User: The target is a bacterial ABM domain-containing protein: MISVIAKLPIQEGKADQAVAMFKELLTNVMTEEGTLLYSLNRKGSDPNTIVVIERYKDKDALTAHSSTAHFKEFSGKLATVLAGKPEITIMEEFGVSVK

The starting nanobody is: EVQLVESGGGLVQPGGSLRLSCAASGRTLSKDFSAWYRQAPGKGRELVAGIDDEDKEYYADSVKGRFTISRDNAKNTLYLQMNSLRPEDTAVYYCVAAEDVVMFLILSGDPGPVYWGQGTLVTVSS

Nothing here is measured; structures and outcomes alike are predictions.

The first mutant is V102I, in CDR3, where Val102 rests against the target's Phe71. What happens?

Reply: Predicted affinity is lower, and no reliable binding pose emerges. Isoleucine adds only one carbon, so space beside Phe71 may be tight. The starting design remains the parent.

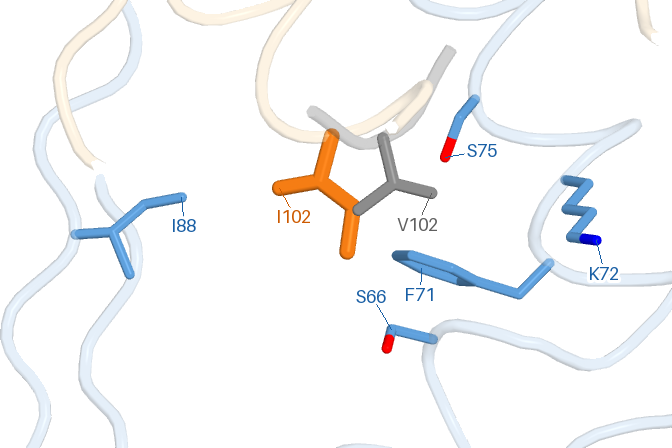
V102I, with the old side chain gray, the new one orange, and target residues including Phe71 and Lys72 blue. Here and below, any dashes link polar atoms that lie close in one sampled model; the text follows the consensus of the predictions, so the two can differ.

User: Leu105, also in CDR3, touches the target's Ser75 and Ala79. What about L105F?

Reply: This mutant has lower predicted affinity and cannot be placed with confidence. A rigid aromatic ring may fit this helical surface less well than leucine does.

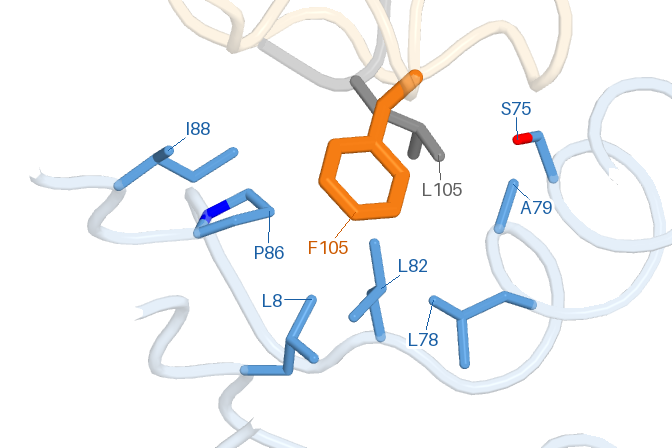
L105F among target residues including Ser75, Ala79 and Leu82.

User: Gly109 in CDR3 makes no consistent target contact. How does G109P fare?

Reply: Predicted affinity is higher, and this becomes the parent. Pro109 meets the target's Leu62 and the pose shifts, bringing binder residues Val101, Val102 and Leu105 against the target's Gly76, Ser66 and Leu82, respectively. Proline probably stiffens the loop while offering Leu62 a nonpolar surface.

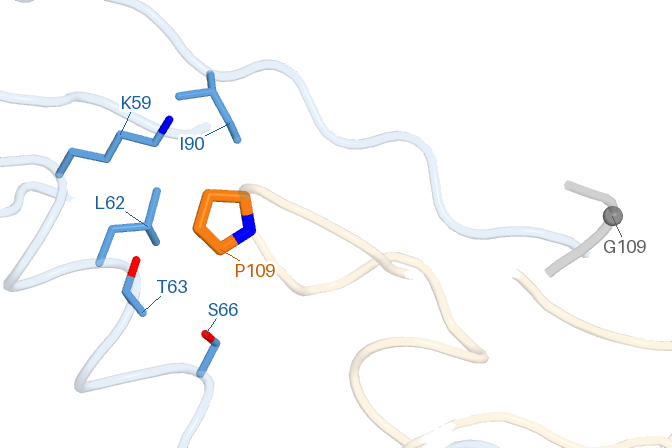
G109P near target Leu62, Thr63 and Ser66, with the old binder superimposed on the new pose.

User: Val102 now lies against the target's Ser66, Phe71 and Lys72. What does V102G do?

Reply: It gives much lower predicted affinity, with no dependable pose. Removing the side chain likely leaves a gap at Phe71 and loosens the loop.

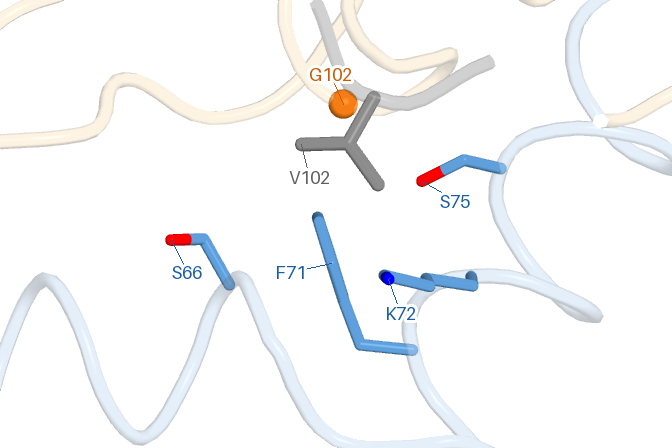
V102G beside target Ser66, Phe71 and Lys72.

User: And S108Y, where CDR3's Ser108 just grazes the target's Ser66?

Reply: Predicted affinity is far lower, and the binder's placement is uncertain. There may be too little room here for a bulky ring.

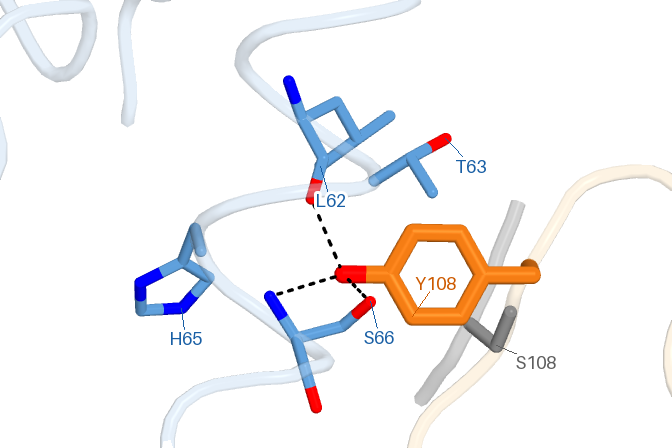
S108Y with target Leu62, Thr63, His65 and Ser66.

User: What if V102Y replaces the valine that touches target Ser66, Phe71 and Lys72?

Reply: The result is much lower predicted affinity, without a convincing pose. With glycine, isoleucine and tyrosine all falling short, the site seems to need something very close to valine's size.

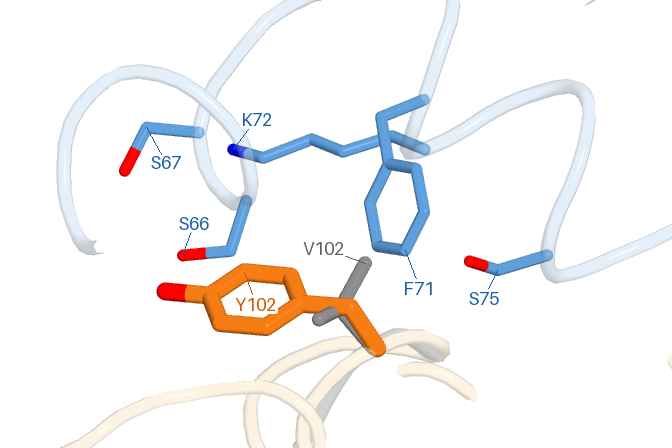
V102Y alongside target Ser66, Phe71, Lys72 and Ser75.

User: Tyr59 in CDR2 brushes the target's Thr80. How does Y59S compare?

Reply: Predicted affinity is about the same, so the parent stays. Ser59 also brushes Thr80, while the binder's Val102 loses its contact with target Ser66. The ring at position 59 apparently contributes little.

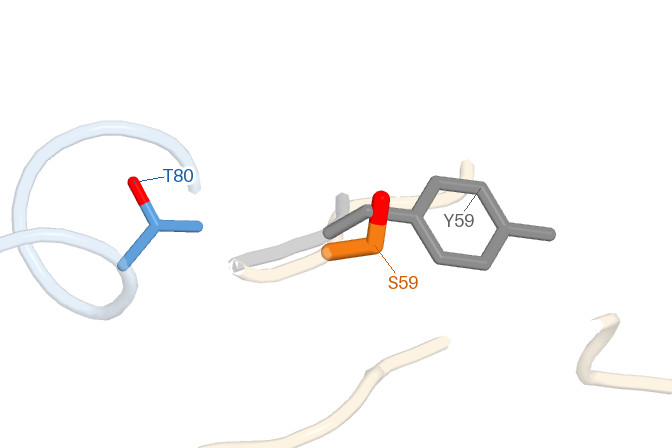
Y59S next to target Thr80.

User: Asp110 in CDR3 forms a salt bridge with the target's Lys59. What follows from D110Y?

Reply: Predicted affinity is essentially unchanged, and Asp110 is kept. Tyr110 gives up the salt bridge and leans on the target's Thr63. The two contacts may be of similar value, or neither may matter much.

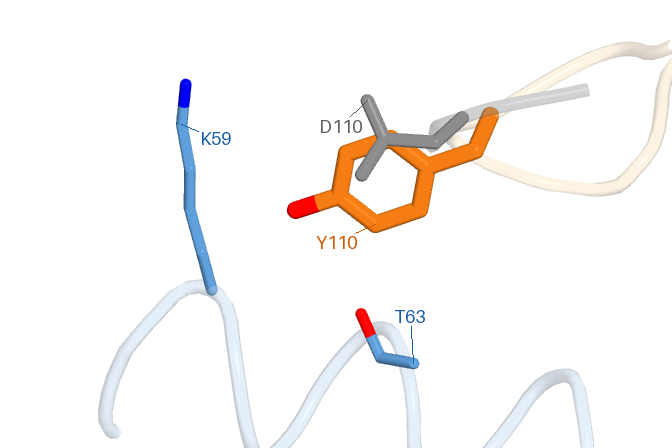
D110Y with target Lys59 and Thr63.

User: Lys56 in CDR2 lies against the target's Glu73 and forms a salt bridge with it. What about K56E?

Reply: Predicted affinity is much lower, and no trustworthy pose is found. The replacement puts a negative charge opposite Glu73, probably turning attraction into repulsion.

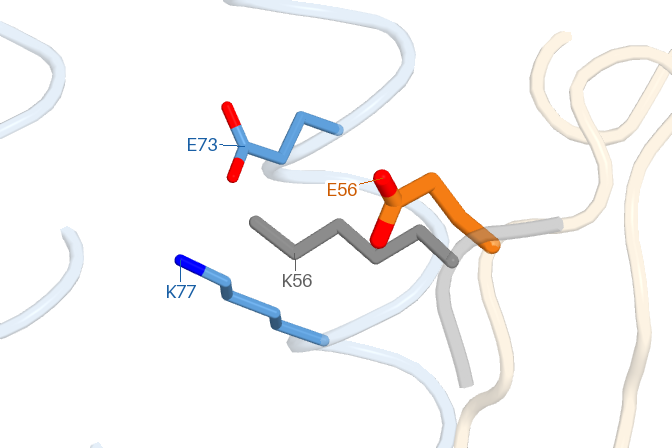
K56E near target Glu73 and Lys77.

User: P109R replaces the proline that contacts the target's Leu62. What is the effect?

Reply: This mutant has far lower predicted affinity and no clear binding arrangement. Long, charged arginine would likely sacrifice both the loop's rigidity and its compact fit against Leu62.

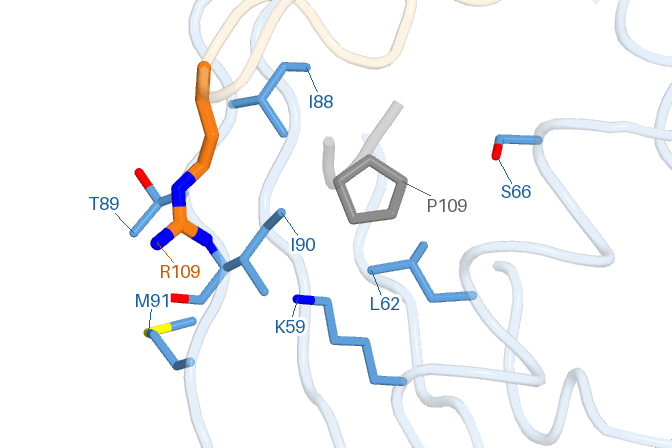
P109R overlaid on the parent's pose, near target Lys59, Leu62 and Ile90.

User: Leu105 now touches the target's Ser75, Ala79 and Leu82. How does L105N do?

Reply: Much lower affinity is predicted, and the pose is unresolved. Asparagine is close to leucine in size but polar, which suggests that this patch needs a hydrophobic partner.

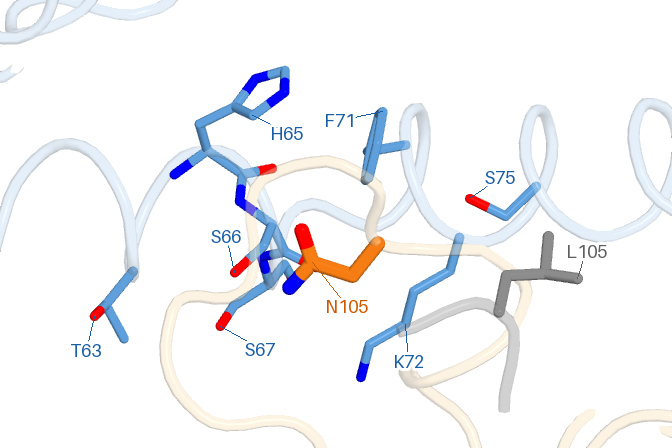
L105N overlaid on the parent's pose, with target residues including Ser66, Phe71 and Ser75.

User: Tyr58 in CDR2 sits against the target's Gly76 and Lys77. What happens with Y58A?

Reply: Predicted affinity is far lower, with no reliable placement. Glycine leaves an open spot on a helix that a flat ring can cover, and alanine is probably too short to do that or to reach along Lys77.

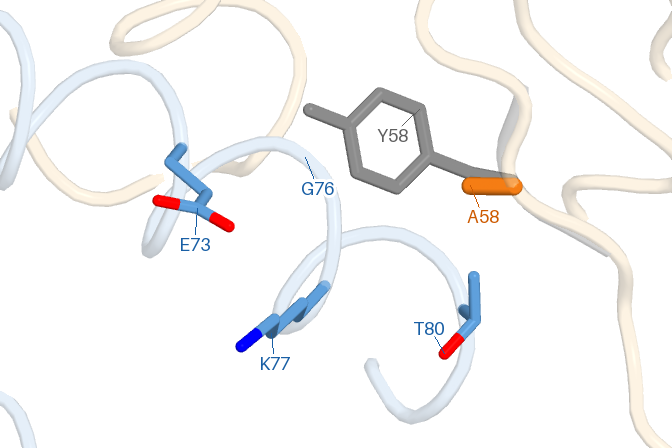
Y58A overlaid on the parent's pose, near target Gly76, Lys77 and Thr80.

User: Met103 in CDR3 has no lasting contact with the target. What about M103R?

Reply: Predicted affinity is higher, making this the new parent. Arg103 has no lasting contact either, and the salt bridge from binder Asp110 to target Lys59 drops out. The contacts do not explain the gain.

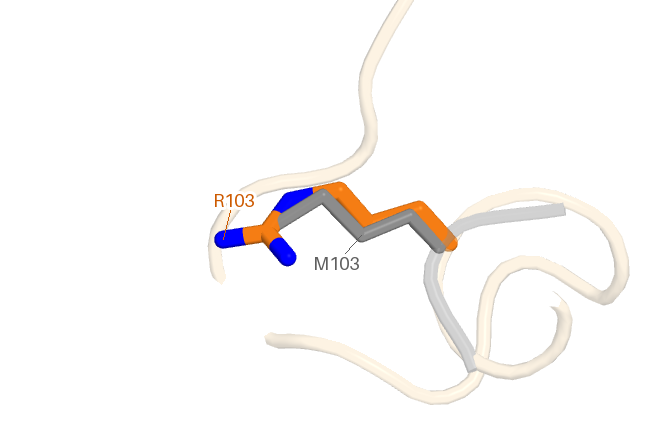
M103R, with no target residue close enough to show.

User: Ile106 in CDR3 presses against the target's Lys85. What does I106G do?

Reply: Predicted affinity is much higher, and the replacement is carried forward. Gly106 only skims the target's Lys85 and Ile88. Elsewhere, binder Pro109 gains a contact with target Thr63, and binder Leu107 loses one with Ile88. Glycine may relieve crowding or allow a backbone turn that seats the rest of the loop better.

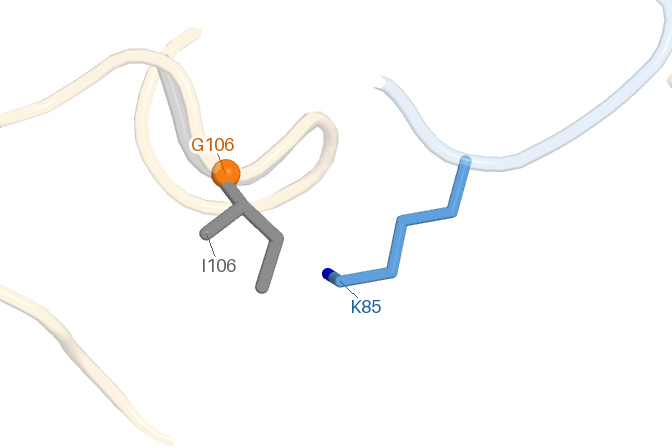
I106G beside target Lys85.

User: Asp55 in CDR2 does not consistently touch the target. How does D55G fare?

Reply: There is little change in predicted affinity, and the parent stands. Gly55 makes no regular contact either, so this position probably has little part in the interface.

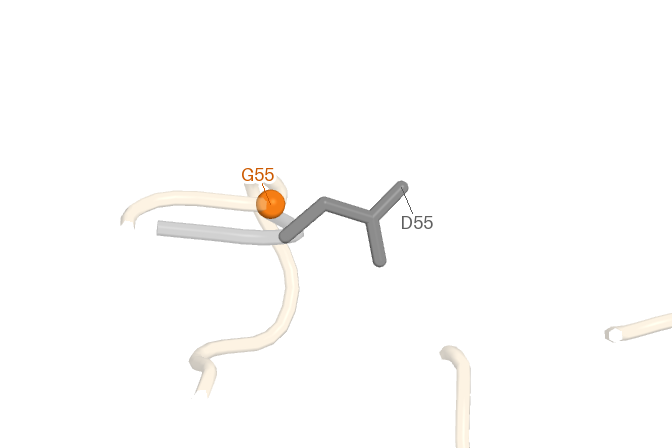
D55G, with no target residue within drawing range.

User: And E57T, at another CDR2 position without a stable target contact?

Reply: Predicted affinity stays about level, so Glu57 is retained. Thr57 also fails to engage the target, suggesting that this side chain matters much less than its neighbours Lys56 and Tyr58.

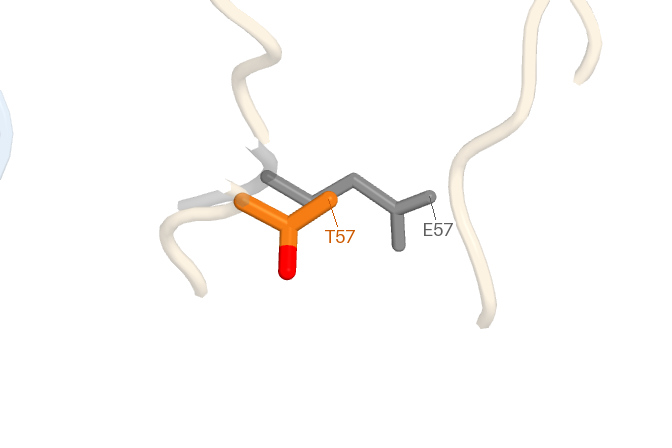
E57T, with no target residue near enough to appear.

User: In the current parent, Leu105 still touches target Ser75, Ala79 and Leu82. What does L105F do here?

Reply: Predicted affinity is far lower. Phe105 keeps the target's Ala79 and Leu82 but exchanges Ser75 for Pro86, and binder Leu107 regains target Ile88. The larger ring may push the loop out of its preferred seating, despite the new contacts.

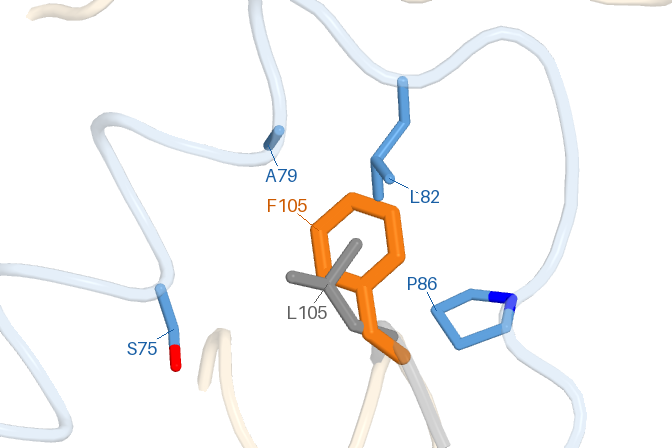
L105F with target Ser75, Ala79, Leu82 and Pro86.

User: What about L105R, at that same patch of target Ser75, Ala79 and Leu82?

Reply: It has much lower predicted affinity, and its pose is uncertain. Arginine brings bulk and charge to a mostly nonpolar site. Together with phenylalanine and asparagine, it suggests that both leucine's shape and its hydrophobicity count.

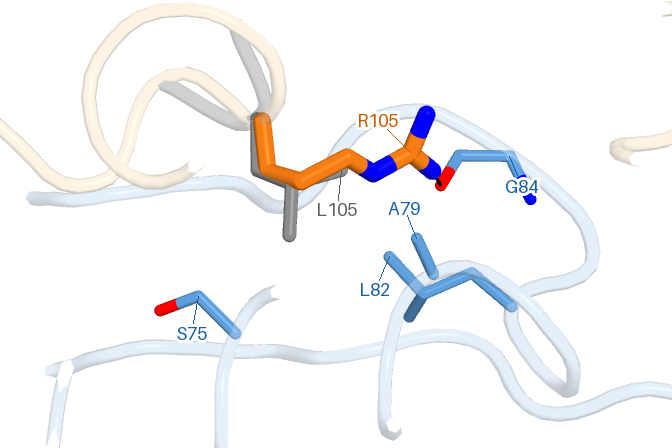
L105R near target Ser75, Ala79, Leu82 and Gly84.

User: Which design comes out best overall?

Reply: The one carrying G109P/M103R/I106G, which has much higher predicted affinity than the start and a confidently modelled interface. Its sequence is: EVQLVESGGGLVQPGGSLRLSCAASGRTLSKDFSAWYRQAPGKGRELVAGIDDEDKEYYADSVKGRFTISRDNAKNTLYLQMNSLRPEDTAVYYCVAAEDVVRFLGLSPDPGPVYWGQGTLVTVSS

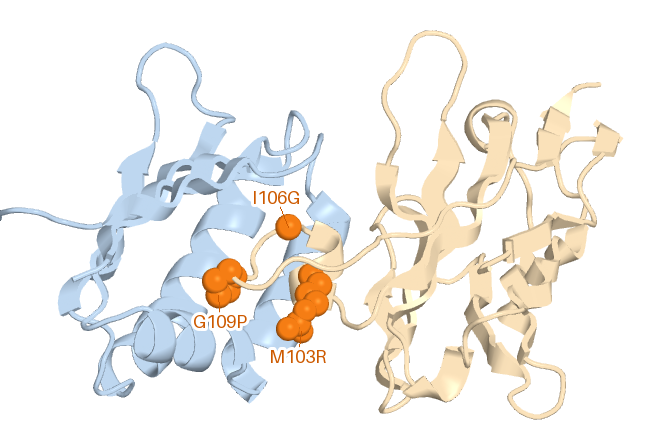
The whole final complex, with the target pale blue, the binder pale orange and the side chains that differ from the start as orange spheres.

User: What does this target want from a binder?

Reply: The predictions favor closely fitted nonpolar side chains in CDR3, set against a largely helical surface. Valine suits position 102, against the target's Phe71 and Lys72. Leucine suits 105, against Ser75, Ala79 and Leu82, and proline suits 109, against Leu62 and Thr63. Glycine is favored at 106, probably for loop shape, and arginine at 103 for reasons the contacts leave open. In CDR2, the predictions favor a positive charge at 56, facing the target's Glu73, and tyrosine's ring at 58, over Gly76 and Lys77.

Other contacts appear in the final model but are not probed by any replacement. In the framework, Leu47 meets target Ala79 and Thr80, while Asp61 forms a salt bridge with target Lys14 and a hydrogen bond with Gln17. In CDR3, Val101 touches target Lys72, Ser75 and Gly76, and Leu107 touches target Phe71 and Pro86.

Binder positions 55, 57, 59 and 110 tolerate the replacements tried, even though Asp110 pairs with target Lys59 again in the final model. The predictions argue against resizing the binder's Val102, putting an aromatic, polar or charged residue at 105, reversing the charge at 56, trimming Tyr58, or placing a bulky side chain at 108 or 109.